Scientist: The target is a type II toxin-antitoxin system PemK/MazF family toxin from Halobacteria.

Target sequence: MTPHRGDIVRVDLGGPDDDDTRGSELYKSRRAVVIQNDTGNKFCPTTIVAPLSKGHTEYPFHINLPGSMAELEVDSHVQLDQIRTVDIENRITDHFGRVTDSQLADIDDAIRVSLGLLDR

Starting binder sequence: GKELLRQLKEARKVLFSALAKYDDEEDDAVNAAKSSKERKEARKQFRKENPAYDRGREVRNEFVQNQREIEEDPALGRDMLRRLRKAAREAS

In silico complex, binder last:
């Protein structure tokens, strides 16, 4: 099942005792937004996701998503400071929907902030 | 047209709402397991124990992945509307 950029998926980020989860890295089964380009999503065994956490945030590298969205249960934020490469087949377990084009544009800006890619 | 799209939107909301509690319960079961193998088994077991949830998940995944085609073709839209409503009733 091929994810597309902007998809809201359920992803298994592992547990606290897994070898591939370290320190302050997020873990658990949770919702995430796919941020890898669609050519990569189609042809690679991996994609790149930004996980969601519950609640509102004020950081410029987080994007708030309202809990009224059908794809969510509660107010959440997308954490572009916690992006992770994940195996598609083994870690993506459900598809809930997709962010809006406006939300994806906000996510693009947050990616630039998080990765230090300022508009010149 | 417009009425079918409104019905699809409403039916999607009803199904996703009915699945939400199960989504949380599956996550709780999976997150209680400590190894990758145990997490896969917990997910498989939860879905086996909750077949209406598992069927509803499959309808949700199919709708989300094919949403544009479903909304643009009335025959696909009517079929998906029936399936969303059935899955929501079974998961309720």
């Amino acid at each position: 099942m091929t994810p597309h950029r902007g998809d809201i998926v359920r992803v298994d980020l592992g547990g606290p005792d897994d070898d591939d989860t370290r320190g302050s890295e997020l873990y658990k089964s949770r919702r995430a937004v796919v941020i890898q380009n669609d050519t990569g999503n189609k042809f690679c065994p991996t994609t790149i996701v930004a996980p969601l956490s519950k609640g509102h945030t004020e950081y410029p590298f987080h994007i708030n998503l309202p809990g009224s969205m059908a794809e969510l249960e509660v107010d959440s934020h997308v954490q572009l400071d916690q992006i992770r490469t994940v195996d598609i087949e083994n870690r993506i377990t459900d598809h809930f929907g997709r962010v809006t084009d406006s939300q994806l544009a906000d996510i693009d800006d947050a990616i630039r902030v998080s990765l230090g890619l300022l508009d010149r | 047209g417009k009425e079918l799209l409104r019905q699809l939107k409403e039916a999607r909301k009803v199904l996703f709402s009915a699945l939400a509690k199960y989504d949380d319960e599956e996550d709780d079961a999976v997150n209680a397991a400590k190894s990758s193998k145990e997490r896969k088994e917990a997910r498989k077991q939860f879905r086996k124990e909750n077949p209406a949830y598992d069927r509803g998940r499959e309808v949700r995944n199919e709708f989300v992945q094919n949403q544009r085609e479903i909304e643009e073709d009335p025959a696909l839209g009517r079929d998906m509307l029936r399936r969303l409503r059935k899955a929501a009733r079974e998961a309720s």

Colleague: All the structures and outcomes we discuss are computed predictions, with no experimental test behind them.

Scientist: What does Y53F, in the binder's third helix, do?

Colleague: Predicted affinity falls, so the starting design remains the current lead. The binder's Tyr53 hydrogen-bonds to Arg10, on a target strand. Phenylalanine lacks the hydroxyl and finds no lasting contact. The binder also loses a backbone hydrogen bond from Asp23 to that arginine and a salt bridge from Arg43 to target Asp12, so the cost may be spread over several positions.

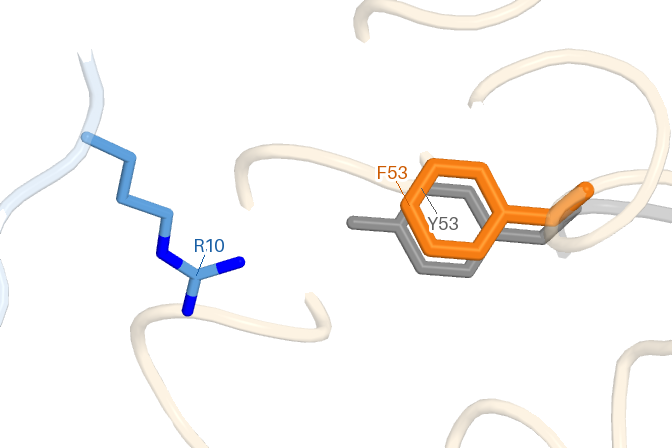
Y53F beside target Arg10, with the old side chain in gray, the new one in orange and the target's residues in blue. The close-ups each come from a single predicted structure, whose polar contacts are dashed; the text goes by what most predictions agree on, which may be fewer bonds.

Scientist: And F16S/Q65L, in the first and third helices?

Colleague: This variant scores above the start and becomes the current lead. The binder's Phe16 rests against target Ala70, which serine only grazes. At position 65, glutamine contacts target Met1, while leucine reaches both Met1 and His95. Better nonpolar packing there is a plausible reason, though this pair alone cannot tell us which substitution deserves the credit.

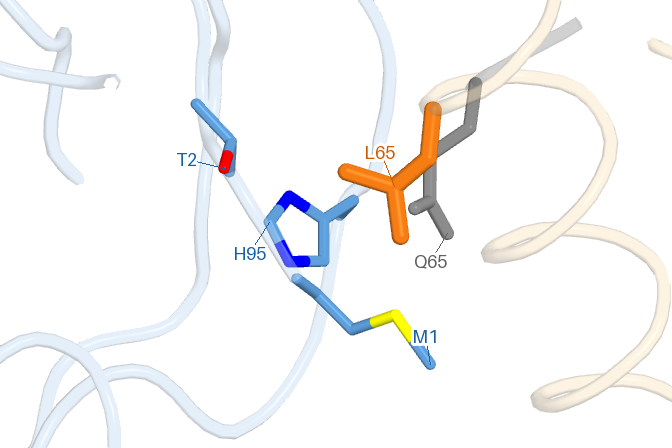
Q65L with target Met1, Thr2 and His95.

Scientist: What about reversing a charge in the first helix with E26K?

Colleague: That is expected to hurt badly. The binder's Glu26 forms a salt bridge with target Arg10 while sitting near target Asp94. Lysine inverts the arrangement, pairing with Asp94 and placing positive charge beside Arg10. Hydrogen bonds from binder Asp23 to Arg10 and from binder Asp27 to target Ser29 also disappear. Complementing the arginine seems to matter more here than complementing the aspartate.

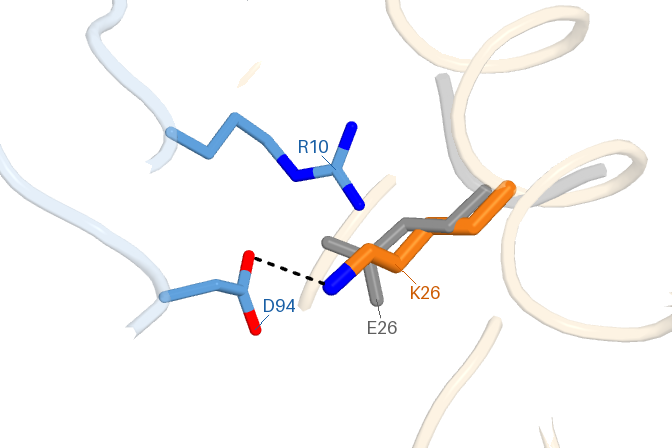
E26K with target Arg10 and Asp94.

Scientist: How does K34T fare, in the loop after that helix?

Colleague: It scores about level with the current lead and is not kept. Lysine and threonine both just brush Asp17 and Asp18 in a target loop, so there appears to be little side-chain interaction to lose or gain.

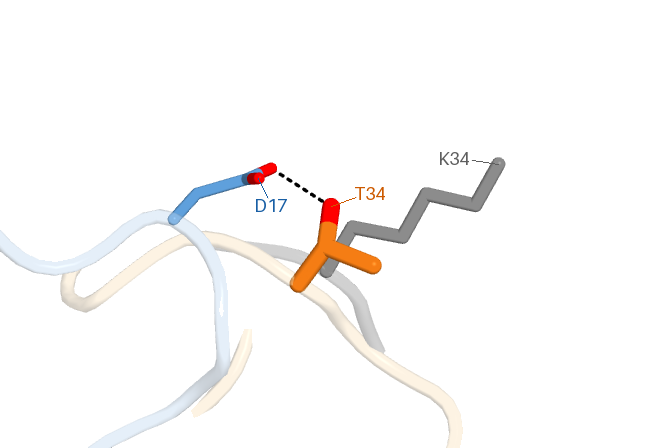
K34T near target Asp17.

Scientist: Back in the first helix, what happens with D27P?

Colleague: It is computed to be unfavorable. The binder's Asp27 makes a salt bridge with target Arg10 and a hydrogen bond to target Ser29, whereas proline merely leans on Arg10. Binder Asp23 and Glu26 lose their salt bridges to that arginine too. Proline has no backbone amide hydrogen and fits poorly within helices, so it may disturb the whole acidic cluster.

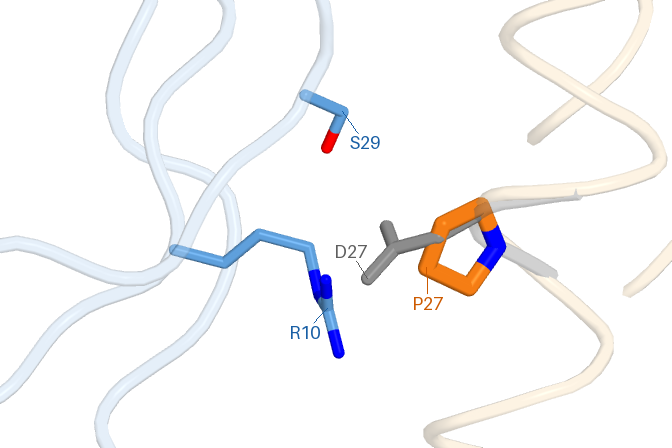
D27P with target Arg10 and Ser29.

Scientist: And R47E/N61L, in the second and third helices?

Colleague: The pair scores below the current lead. The binder's Arg47 forms a salt bridge with target Asp94, although it lies near the like charge of target Arg10. Glutamate holds no stable contact. Meanwhile, binder Asn61 hydrogen-bonds to the backbone of target His95, and leucine replaces that bond with packing against target Met1 and His95. Either lost polar interaction could contribute, as could the added negative charge.

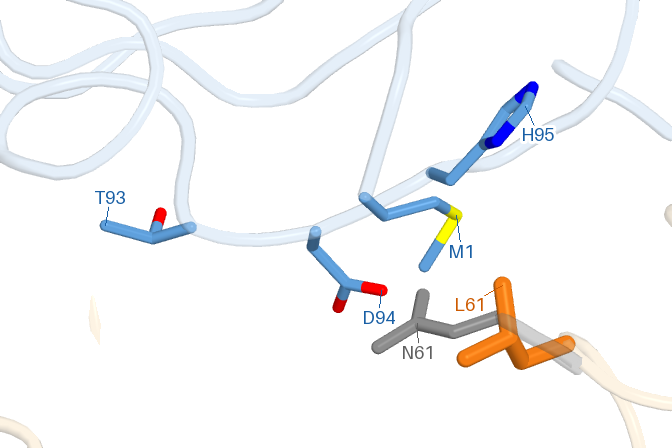
N61L among target Met1, Thr93, Asp94 and His95.

Scientist: What does R12H do, early in the first helix?

Colleague: Predicted affinity rises, and R12H joins F16S/Q65L in the current lead. The binder's Arg12 has a salt bridge to target Glu71 and a hydrogen bond to the backbone of target Phe96. Histidine keeps the hydrogen bond and lies against Glu71 without the charge pairing. A compact ring may be easier to hold in place than a long, flexible arginine, but the contacts alone do not explain the gain.

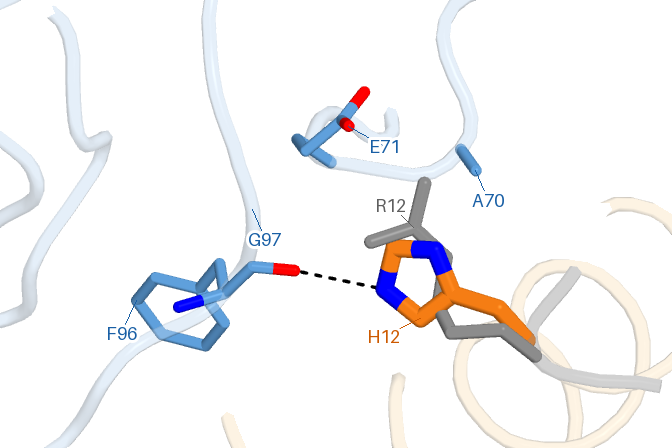
R12H with target Ala70, Glu71, Phe96 and Gly97.

Scientist: Suppose L65Q restores the original residue in the third helix?

Colleague: That is expected to hurt. The binder's Leu65 touches both Met1 and His95 of the target, while glutamine retains only Met1. Binder Asn61 also shifts its packing from His95 to Met1. Because this substitution is made alone, it supports a real contribution from leucine in the model, probably through covering those two target side chains.

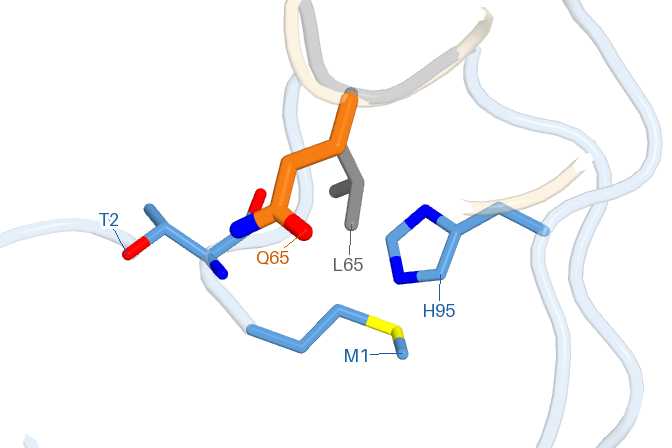
L65Q beside target Met1, Thr2 and His95.

Scientist: And next door, V64Y?

Colleague: Predicted affinity falls sharply. The binder's Val64 sits against His95 and Gly97 on a target strand. Tyrosine still touches Gly97 and adds a hydrogen bond to its backbone, but both this position and binder Asn61 stop packing against His95. I infer that the large ring spoils a close fit, which the extra hydrogen bond cannot make up for.

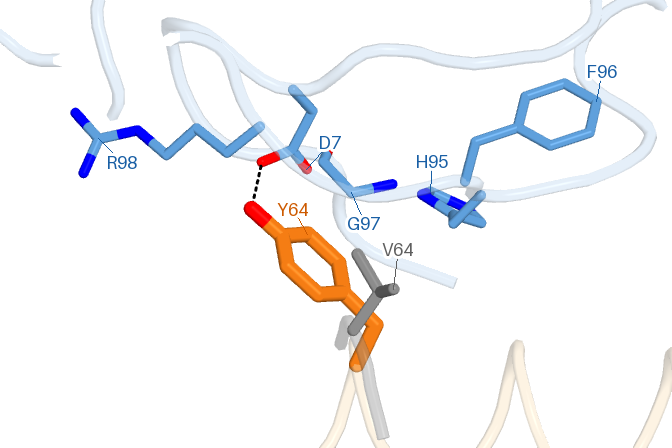
V64Y with target Asp7, His95, Phe96, Gly97 and Arg98.

Scientist: How about R47Q on its own, in the second helix?

Colleague: Predicted affinity is essentially unchanged, and the current lead keeps arginine. Glutamine gives up the salt bridge to target Asp94 but also removes a positive charge near target Arg10, so the effects may cancel. The hydrogen bond from binder Tyr53 to Arg10 vanishes as well, suggesting that this bond alone may not account for the Y53F result.

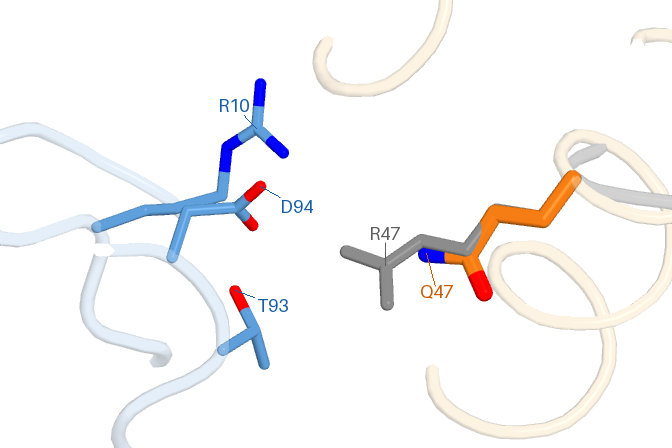
R47Q near target Arg10, Thr93 and Asp94.

Scientist: What comes of H12N/R57F, in the first and third helices?

Colleague: It scores far below the current lead. Before the change, binder His12 contacts target Glu71 and the Phe96 backbone, and binder Arg57 lies against target Asp94 in a salt bridge. Afterward, the binder cannot be placed reliably on the target, so I cannot describe new contacts. Asparagine has less reach and phenylalanine cannot form a salt bridge, but neither can be singled out.

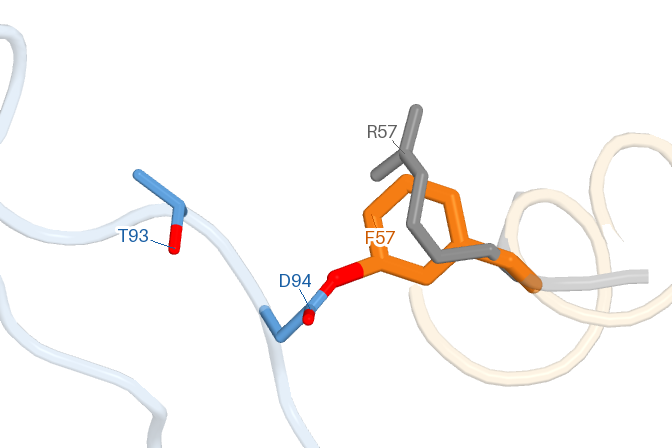
R57F with target Thr93 and Asp94.

Scientist: And Y53N/R60K, both in the third helix?

Colleague: Together they are computed to be strongly unfavorable. Asparagine at binder position 53 loses tyrosine's hydrogen bond to target Arg10 and has no consistent partner. Lysine at 60 rests on target Phe96, as arginine does, and binder Asn61 gains a hydrogen bond to target Asp94. These modest contact changes do not explain so large a drop, although both variants that replace Tyr53 fare worse.

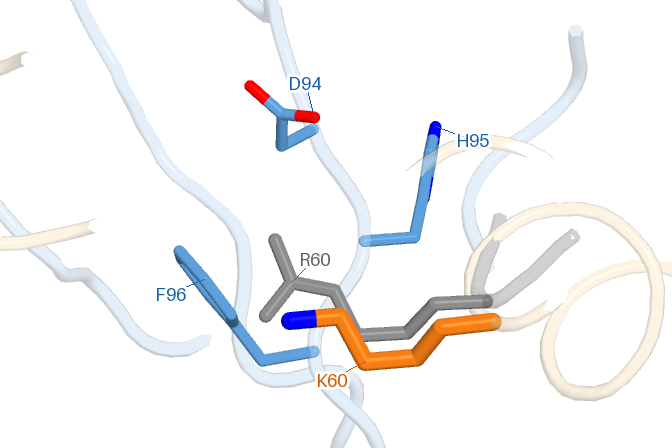
R60K beside target Asp94, His95 and Phe96.

Scientist: What about A20M/R60Q, in the first and third helices?

Colleague: The predicted effect is neutral, so neither is carried forward. The binder's Ala20 touches target Glu73, and the longer methionine also reaches target Leu72. Glutamine at 60 only skims target His95 and Phe96, giving up arginine's packing on Phe96, and binder Asp27 loses its hold on target Ser29. Gains and losses may offset each other, or both substitutions may matter little.

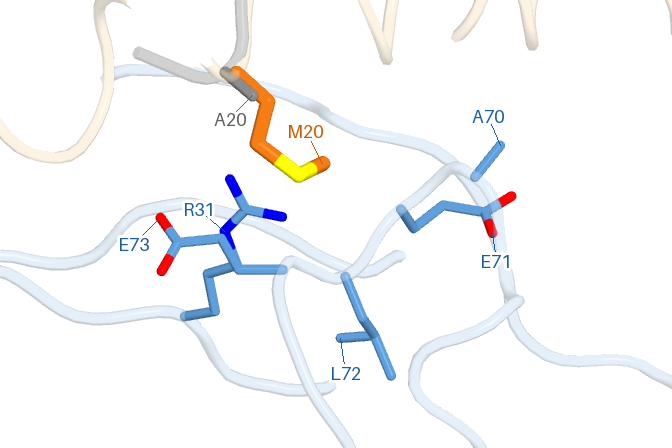
A20M with target Arg31, Ala70, Glu71, Leu72 and Glu73.

Scientist: What if L65Y puts an aromatic ring in the third helix?

Colleague: Predicted affinity falls. Tyrosine keeps leucine's contact with target Met1 but exchanges target His95 for Thr2, and binder Asn61 also loses its packing against His95. The bigger side chain seems to favor the target's N-terminus at the expense of the strand, where leucine spans both.

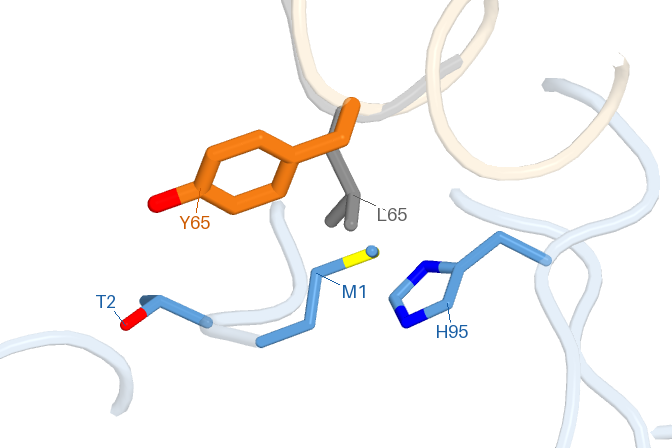
L65Y with target Met1, Thr2 and His95.

Scientist: How does E26W/N61Q do, again in the first and third helices?

Colleague: It is expected to hurt. Tryptophan at binder position 26 lies against target Arg10 but cannot supply glutamate's salt bridge. Glutamine at 61, one carbon longer than asparagine, touches target Met1 and His95 but misses the hydrogen bond to the His95 backbone. Binder Arg47 also loses its pairing with target Asp94. Both substitutions trade a specific polar interaction for packing, and either might be responsible.

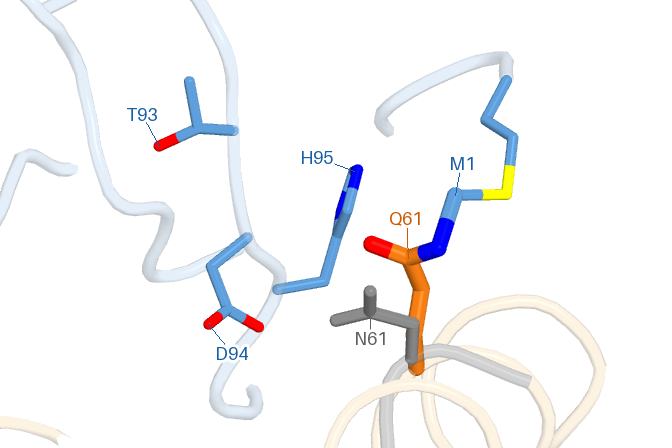
N61Q among target Met1, Thr93, Asp94 and His95.

Scientist: And D27S, in the first helix?

Colleague: It scores about the same as the current lead, which retains Asp27. Serine hydrogen-bonds to target Arg10, replacing aspartate's salt bridge there and giving up its contacts with target Ser29. Binder Asp23 and Glu26 also lose their salt bridges to Arg10, just as with D27P. Those losses are therefore unlikely to explain proline's penalty alone. Its backbone constraints or its lack of a polar side chain are likelier causes.

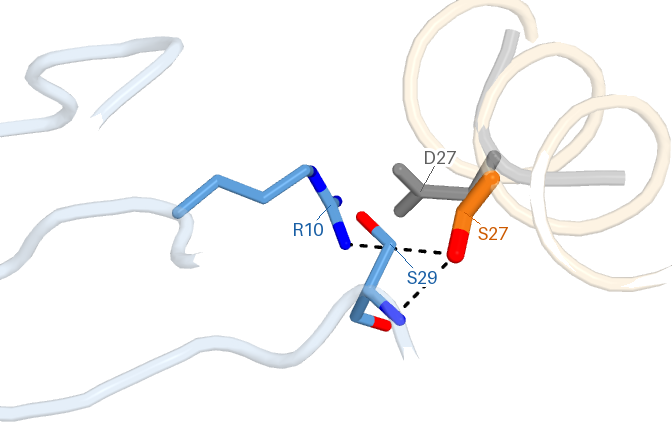
D27S beside target Arg10 and Ser29.

Scientist: What does L65N do in the third helix?

Colleague: This variant scores below the current lead. Asparagine still touches target Met1, and it hydrogen-bonds to target His95 where leucine packs against it. An amide must shed bound water to enter an interface, and the new bond may not repay that cost together with the lost nonpolar contact.

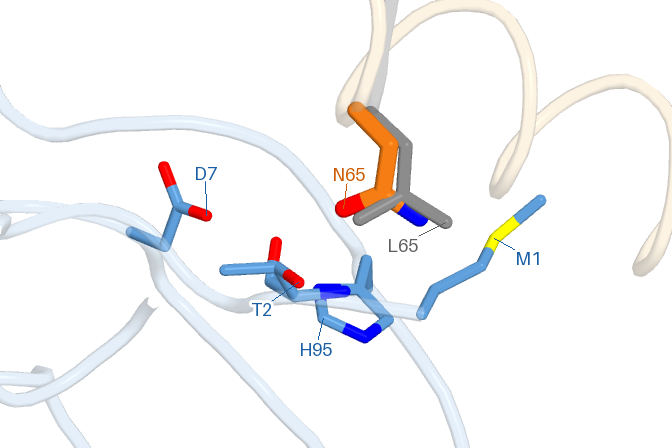
L65N with target Met1, Thr2, Asp7 and His95.

Scientist: And K34L/L65Q, combining the loop and the third helix?

Colleague: The combination is computed to be unfavorable. Leucine at binder position 34, like lysine, makes only glancing contact with target Asp17 and Asp18. Glutamine at 65 is the likelier cause, since it lowers predicted affinity by itself. Here it reaches both target Met1 and His95, which suggests that the side chain's nonpolar character matters as well as its reach.

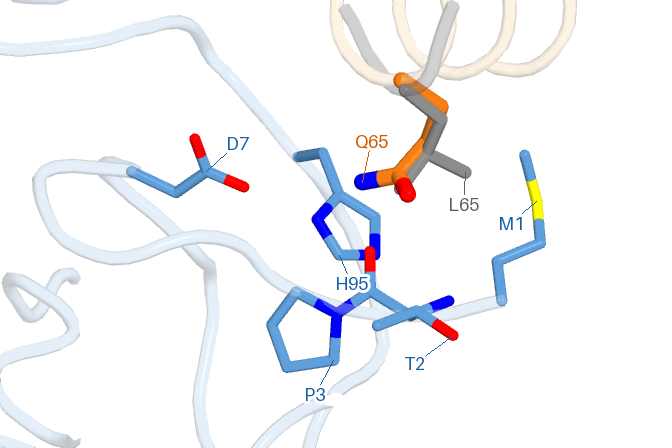
L65Q with target Met1, Thr2, Pro3, Asp7 and His95.

Scientist: What happens with R39M, in the second helix?

Colleague: It is expected to help, and it enters the current lead. The binder's Arg39 forms salt bridges with target Asp12 and Asp18 and touches Gly14. Methionine gives up those bridges and settles among target Asp12, Gly14, Lys28 and Ser29. Binder Arg43 now pairs with Asp12, and binder Lys34 gains a backbone-to-backbone hydrogen bond with target Asp17. A flexible, uncharged side chain may fill this spot better while a neighbor takes over the charge pairing.

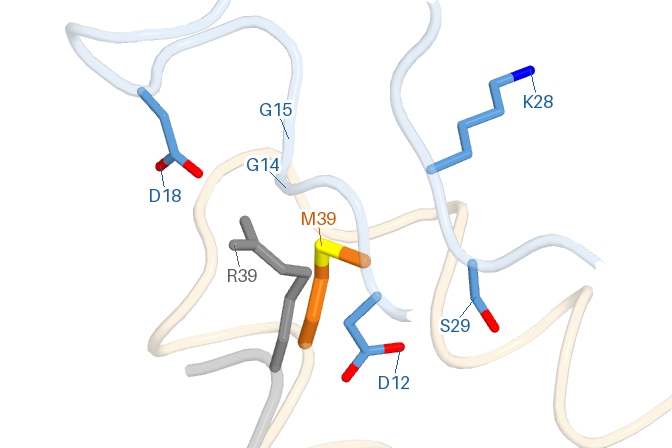
R39M among target Asp12, Gly14, Gly15, Asp18, Lys28 and Ser29.

Scientist: Which design is best overall?

Colleague: The one carrying R12H/F16S/R39M/Q65L. Its predicted affinity is far above the start's, and its interface is modelled with confidence.

Final binder sequence: GKELLRQLKEAHKVLSSALAKYDDEEDDAVNAAKSSKEMKEARKQFRKENPAYDRGREVRNEFVLNQREIEEDPALGRDMLRRLRKAAREAS

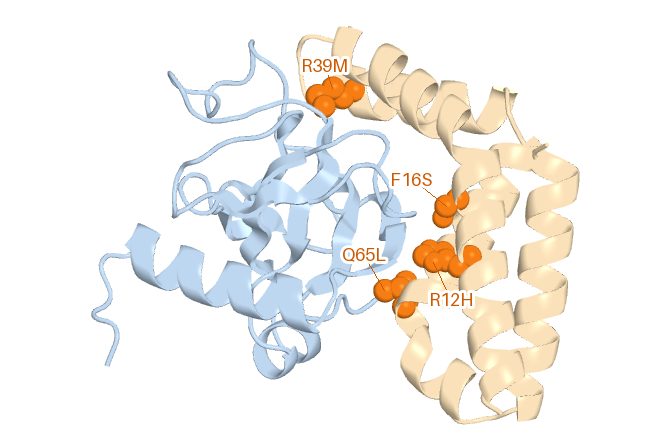
The whole final complex, with the target in pale blue, the binder in pale orange and side chains that differ from the start as orange spheres.

Scientist: So what does this target want from a binder?

Colleague: The predictions favor well-fitted nonpolar side chains around a polar center. On the binder, that means leucine at 65 across target Met1 and His95, a compact valine at 64 against target His95 and Gly97, and methionine at 39 near target Gly14 and Lys28. Histidine is favored over arginine at 12, where it bonds to the backbone of target Phe96.

In the center, binder Asp23, Glu26 and Asp27 surround target Arg10, though serine is tolerated at 27. The predictions also favor keeping binder Tyr53, although it has no steady target contact in the final model. Binder Arg57, paired with target Asp94, and Asn61, bonded to the backbone of target His95, look worth preserving, but that evidence comes only from double substitutions. Binder positions 34 and 47 accept threonine and glutamine, respectively.

What the predictions disfavor in the binder is positive charge at 26, proline at 27, a bulky ring at 64, and an amide or tyrosine at 65, even when the replacement brings a new salt bridge or hydrogen bond.